Researcher: The target is a HIT family protein from an Erysipelotrichia bacterium, with this sequence: MCVFCSIIKGDIPTNLVYEDDVVIAILDISQATKGHTLVIPKKHYVNIYDVEEETLKHMIAVCKKMAILLTDRLNADGCNIVSNNNEAAGQAVGHIHFHVIPRYVGDDYYIRGQVHDYDLKEILAKITK

The starting minibinder is: GLDEDFTPAEREEIRRQLREIPPEHRREFLRVLRRVKRNGDYDEAAFIEVARYVFAVFMQRIQ

Predicted structure:
């Protein structure tokens, strides 16, 4: 059992933004930015690797709805949609969820990455073989 | 009481949380935690993590 399953059962109060038969959308407690929202399927899947494709398609459609709603109502300047899959990518709850993160010019949210000199031909060959 | 429903480690965390919750809201908070434990099938460590989440949500909603 995970915290999102308890929320979906109605056992934990939440700040509900949207609900249909397949998903809920709730405010993330951390509010990485103002309006930071989670889109969560009612059925328990661990992450992108085990979610059924029709559920995944519906989740992303709802992420689009949330991005538009949050941008309009909170006057956001942009939006990130993020899926963290497995611990290496920062997944803390073993129930798939997409983050919809409104962005504002000058905000303090960031994604850190470095440039590397990997051999692209070698990588491509491994992926496409 | 807390002794009937929670392990010693869970009670320690819950007591810490209760000190921050206004007295008039403590009964409802405990009702939520008991429901989550009863329905959720959590081990001790997992329940303590969920209880921290419930506390954060509960404090936000009573403001």
């Amino acid at each position: 059992m995970c915290v999102f399953c308890s929320i979906i059962k109605g056992d934990i109060p939440t700040n509900l933004v949207y609900e249909d038969d397949v998903v809920i959308a709730i405010l993330d407690i951390s509010q990485a930015t103002k309006g930071h929202t989670l889109v969560i399927p009612k059925k328990h899947y661990v992450n992108i690797y085990d979610v059924e494709e029709e559920t995944l398609k519906h989740m992303i459609a709802v992420c689009k709805k949330m991005a538009i709603l949050l941008t309009d109502r909170l006057n956001a300047d942009g939006c990130n949609i993020v899926s963290n899959n497995n611990e290496a990518a920062g997944q803390a709850v073993g129930h798939i969820h997409f983050h919809v993160i409104p962005r504002y010019v000058g905000d303090d949210y960031y994604i850190r990455g470095q440039v590397h000199d990997y051999d692209l031909k070698e990588i491509l060959a491994k992926i496409t073989k | 009481g807390l002794d009937e429903d929670f392990t010693p480690a869970e009670r320690e965390e819950i007591r810490r949380q209760l000190r921050e919750i206004p007295p008039e809201h403590r009964r409802e908070f405990l009702r939520v935690l008991r429901r989550v434990k009863r329905n959720g099938d959590y081990d001790e460590a997992a329940f303590i993590e969920v209880a921290r989440y419930v506390f954060a949500v509960f404090m936000q909603r009573i403001q």

Modeller: Every structure and outcome here is computed rather than measured, with each effect judged from how a predicted interface rates.

Researcher: What happens with G40S and Y42W together in the binder?

Modeller: Computed binding drops sharply, so neither is kept. Both sit in a binder loop, where G40 only grazes the target's M1, while Y42 rests against M1 and C2 and hydrogen-bonds to S6 and the backbone of C2 and V3. The candidate has no reliable pose. Tryptophan is bulkier and lacks tyrosine's hydroxyl, which could matter, but the pair doesn't separate the two effects.

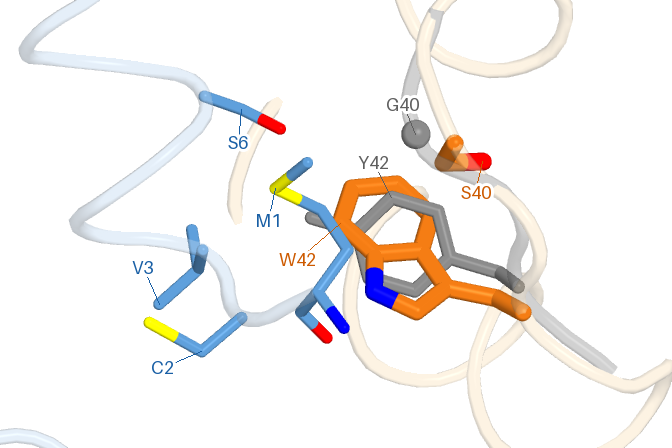
Y42W and G40S laid onto the earlier design's pose near target M1, C2, V3 and S6, with old side chains gray, new ones orange and target residues blue. These views use one predicted model apiece and draw its polar contacts as dashes; a bond that most other predictions lack is treated as absent in the text.

Researcher: How about V36R with V50L?

Modeller: This candidate comes out far behind in the prediction, and the starting design stays. V36, in the binder's second helix, lies against the target's D11 and I12, and V50, in the third helix, meets the target's V3. With both replaced, the binder's placement is uncertain. These spots may have room only for compact side chains, though either mutation could be responsible.

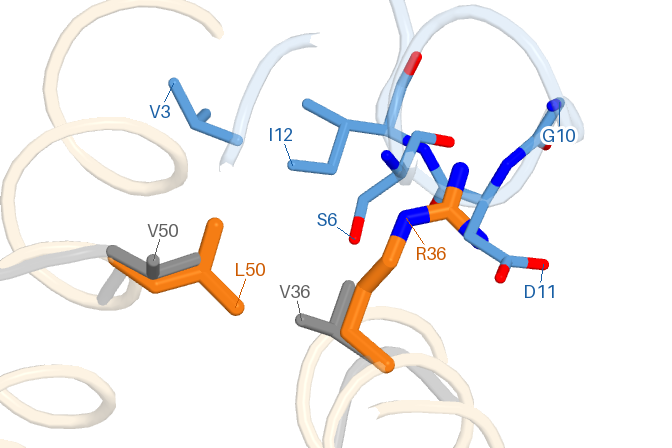
V36R and V50L laid onto the earlier design's pose, with target V3, S6, G10, D11 and I12.

Researcher: And I21L, in a binder loop?

Modeller: It comes out ahead in the prediction and becomes the running best. Neither isoleucine nor leucine here touches the target consistently. Elsewhere, the binder's V57 loses its contact with target I29, and R61 loses its hydrogen bond to the backbone of target T14. The contacts don't explain the gain.

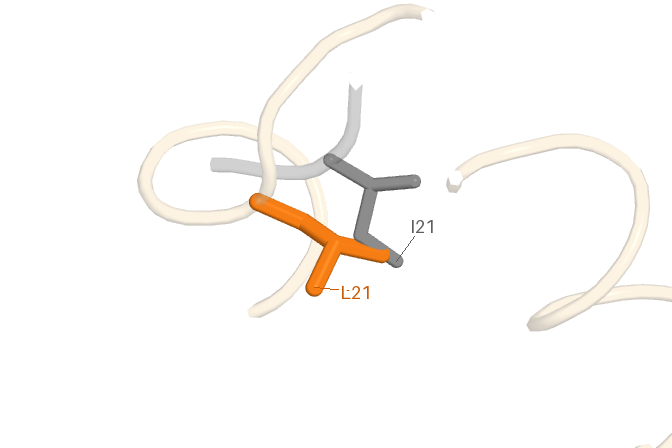
I21L, with no target residue near enough to draw.

Researcher: What does Y53I do on that background?

Modeller: Computed binding goes down steeply, and the mutation is dropped. From the third helix, Y53 spreads across a hydrophobic patch made of the target's V3, I7, I12 and I29. With isoleucine, no dependable pose emerges. It is hydrophobic too, but probably lacks the reach and broad face needed to cover that patch.

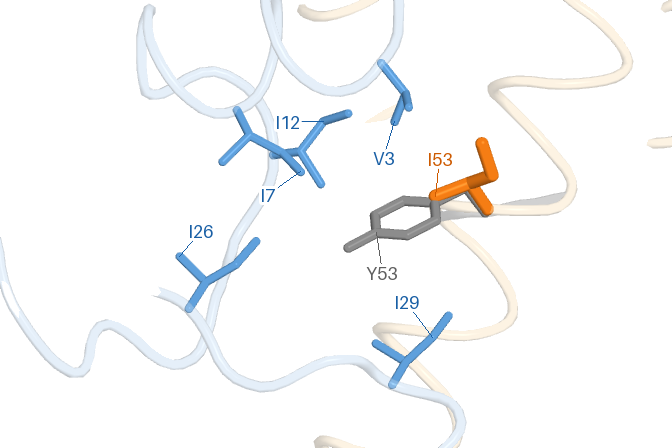
Y53I laid onto the earlier design's pose, with target V3, I7, I12, I26 and I29.

Researcher: What about D41F?

Modeller: The prediction puts it far behind the running best, which stands. The binder's D41 only brushes target M1, yet with phenylalanine the complex has no convincing arrangement. So faint a contact hardly explains that. Perhaps a large hydrophobic ring disturbs the loop that presents Y42.

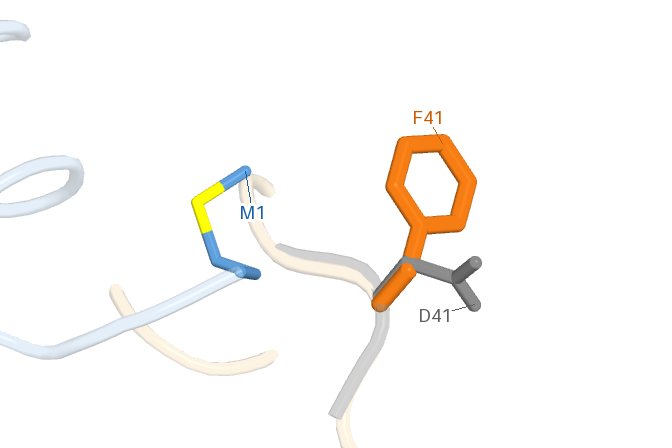
D41F laid onto the earlier design's pose beside target M1.

Researcher: How does N39Q fare?

Modeller: It falls far behind in the prediction and is discarded. N39, in the second helix, lies against the target's D11 and hydrogen-bonds to it, while its backbone bonds to target K9. In the candidate, the binder adopts a different pose and Q39 has no lasting target contact. Glutamine keeps the amide but adds a carbon, which may spoil the spacing to D11.

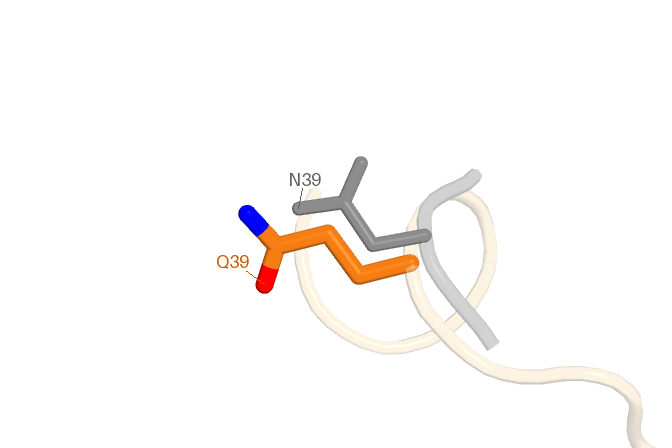
N39Q with the old binder laid onto the new pose, and no target residue near enough to draw.

Researcher: And Y42V by itself?

Modeller: Computed binding goes down a long way, so tyrosine stays. In the running best, Y42 covers the target's M1 and C2 and hydrogen-bonds to S6 and the C2 backbone. The valine candidate cannot be placed with confidence. Valine has neither the ring nor the hydroxyl, so the site plausibly needs tyrosine's combination of packing and polar contact.

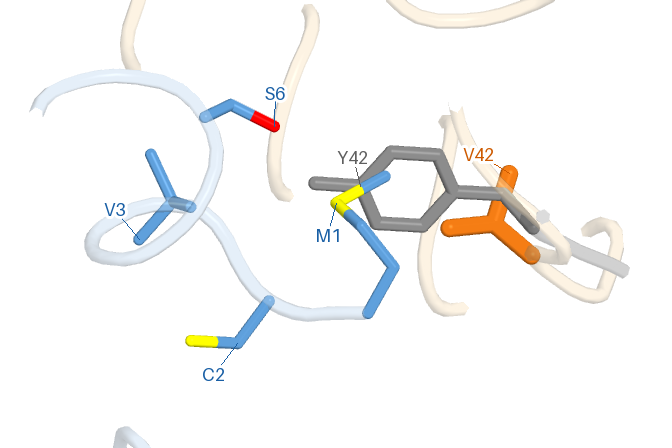
Y42V with target M1, C2, V3 and S6.

Researcher: What comes of D41S with R61K?

Modeller: The prediction is about level, and neither is carried forward. Serine at binder position 41 skims target M1 as aspartate does, and lysine at 61, in the third helix, skims target P13 as arginine does. The binder's A56 picks up a contact with target I29. Position 41 apparently can do without its charge, at least in this pairing, so the trouble with phenylalanine may be its bulk or hydrophobicity.

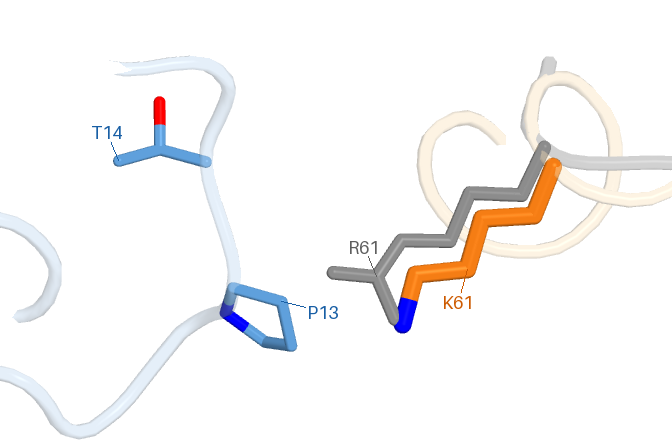
R61K with target P13 and T14.

Researcher: What about G40S alone?

Modeller: Computed binding goes up, making this the running best. Where glycine hardly reaches the target's M1, serine settles against it and hydrogen-bonds to target K9. The binder's A56 and V57 also gain contact with target I29. A small polar side chain seems to suit this edge of the site. That also points to Y42W as the likelier problem in the earlier pair, although that candidate lacks I21L.

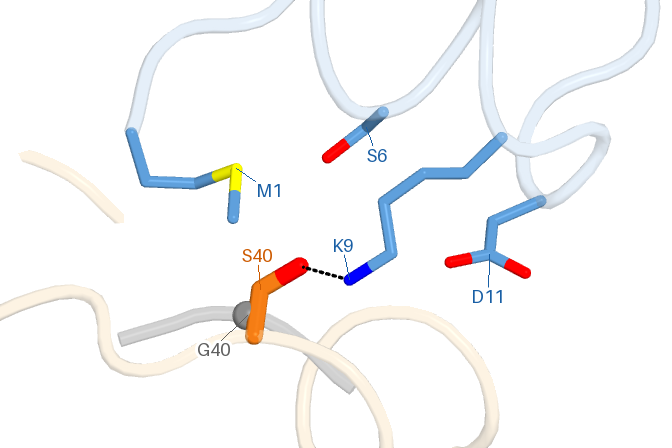
G40S with target M1, S6, K9 and D11.

Researcher: How do H25F and V57W do together?

Modeller: The pair comes out ahead in the prediction, and both join the running best. Binder position 25, in the second helix, makes no regular target contact with either residue. In the third helix, V57 touches the target's P13 and I29, and tryptophan keeps those while extending to T14. The binder's R61 loses its contact with P13. A broad ring against this target loop is a plausible source of the gain, but H25F could contribute through the binder's own fold.

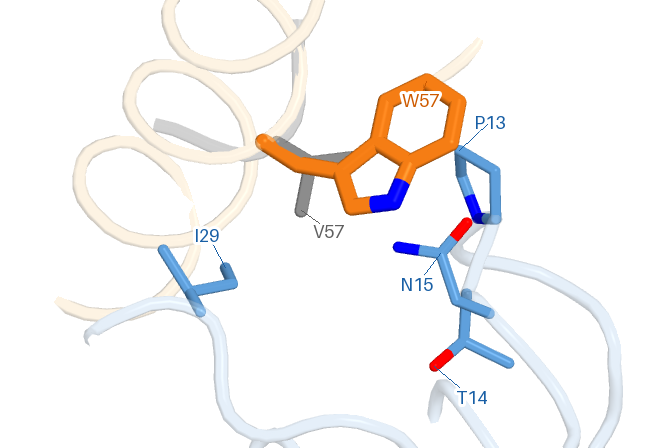
V57W with target P13, T14, N15 and I29.

Researcher: And D3P, near the binder's N-terminus?

Modeller: Computed binding is essentially unchanged, so aspartate stays. This loop position has no consistent target contact before or after, which fits the lack of effect.

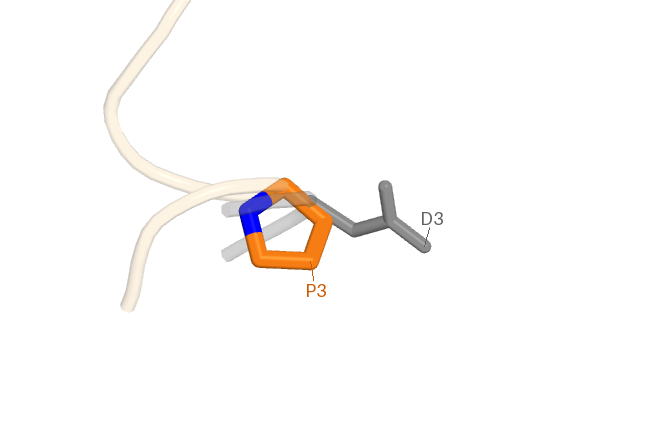
D3P, with no target residue near enough to draw.

Researcher: What does A45E do?

Modeller: It roughly ties with the running best in the prediction and isn't kept. Position 45 is in the binder's third helix, but neither alanine nor glutamate engages the target steadily, so the added charge seems to matter little.

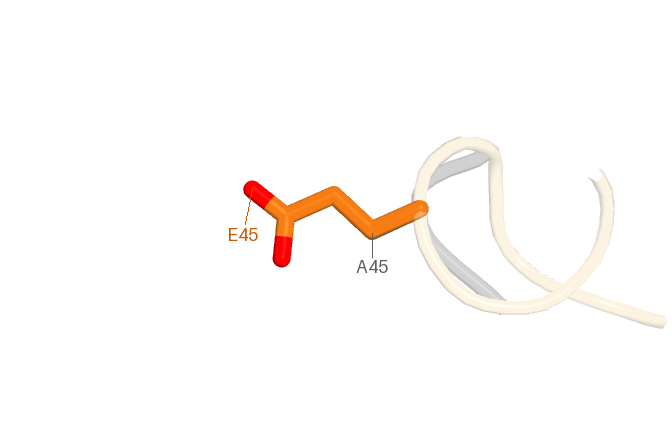
A45E, with no target residue near enough to draw.

Researcher: How about Y53R?

Modeller: This candidate lands far behind in the prediction and is set aside. Tyrosine's packing against the target's V3, I7, I12 and I29 gives way to an uncertain pose. Arginine has reach, but would bring a charge into a hydrophobic patch. Together with the isoleucine result, this suggests that neither length nor hydrophobicity alone replaces the aromatic ring.

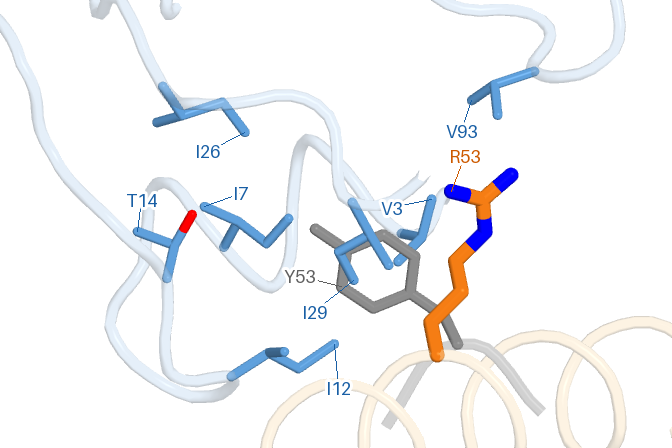
Y53R laid onto the earlier design's pose, with target V3, I7, I12, T14, I26, I29 and V93.

Researcher: And V54M with A56F?

Modeller: Computed binding falls heavily, leaving the running best as it is. Both are in the binder's third helix, with V54 against target I12 and A56 against target I29. The candidate has no trustworthy pose. The larger side chains may crowd a close fit, but the effect can't be assigned to either one.

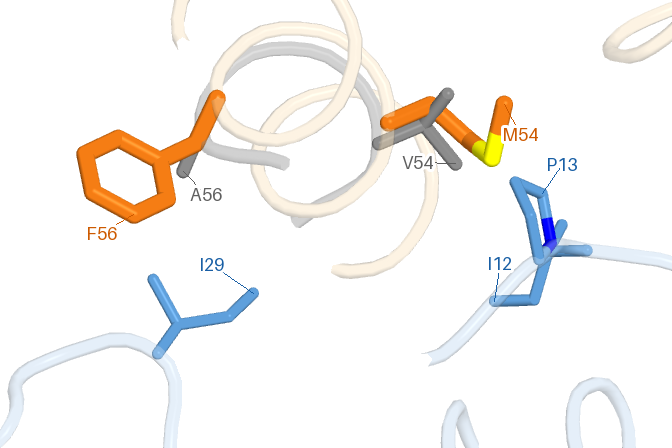
V54M and A56F laid onto the earlier design's pose, with target I12, P13 and I29.

Researcher: What happens with I62A?

Modeller: The prediction moves it ahead, and it becomes the running best. Position 62, at the end of the binder's third helix, has no stable target contact as either residue. Elsewhere, the binder's V36 stops touching target D11. Nothing in these contacts accounts for the improvement.

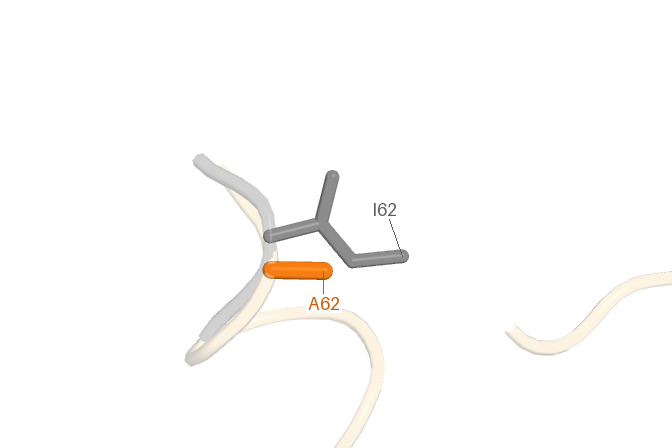
I62A, with no target residue near enough to draw.

Researcher: And S40N?

Modeller: It comes out behind in the prediction, so serine stays. Asparagine keeps the packing on target M1 and the hydrogen bond to K9, and adds bonds to S6 and D11. The binder's V36 regains target D11, while its V32 loses target I12. The larger side chain may shift the second helix unfavorably, but that is only an inference. Extra hydrogen bonds don't guarantee better predicted binding.

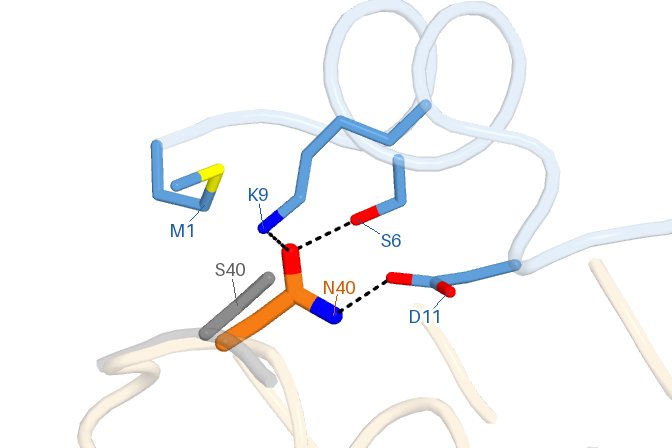
S40N with target M1, S6, K9 and D11.

Researcher: Which design is best overall?

Modeller: The one carrying I21L, H25F, G40S, V57W and I62A. It comes out far ahead of the start in the prediction, with a confidently modelled interface. Its sequence is: GLDEDFTPAEREEIRRQLRELPPEFRREFLRVLRRVKRNSDYDEAAFIEVARYVFAWFMQRAQ

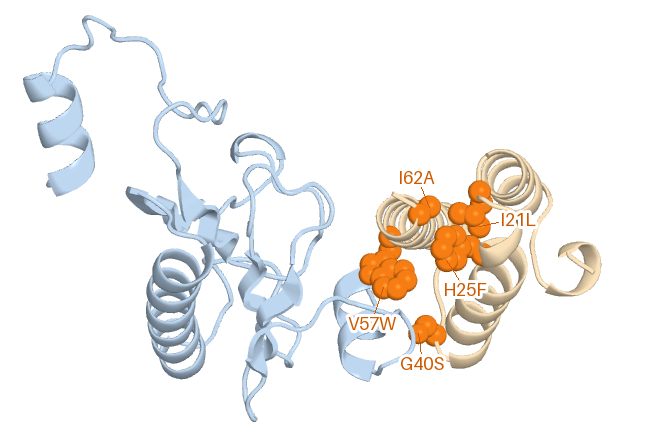
The whole final complex, with the target pale blue, the binder pale orange and side chains that differ from the start as orange spheres.

Researcher: What does this target want from a binder?

Modeller: The predictions favor an aromatic ring at binder position 53, where tyrosine spans the target's V3, I7, I12 and I29. Compact hydrophobic residues surround it: V50 on the target's V3, V32, V36 and V54 on I12, and A56 on I29. There is room for a larger ring at 57, where tryptophan meets P13, T14 and I29, though its benefit is seen only alongside H25F.

On the polar side, the favored design has the binder's R35 and N39 hydrogen-bonding to target D11, and a small serine at 40 reaching M1 and K9. Tyrosine at 42 both packs on M1 and C2 and bonds to C2 and S6.

The predictions argue against replacing either of those tyrosines, lengthening N39, enlarging S40 to asparagine or putting a bulky hydrophobic ring at 41. Enlarging the small residues at 36 and 50, or at 54 and 56, also fares poorly, though the evidence comes only from pairs. Away from the interface, L21 and A62 are favored for reasons the contacts don't reveal.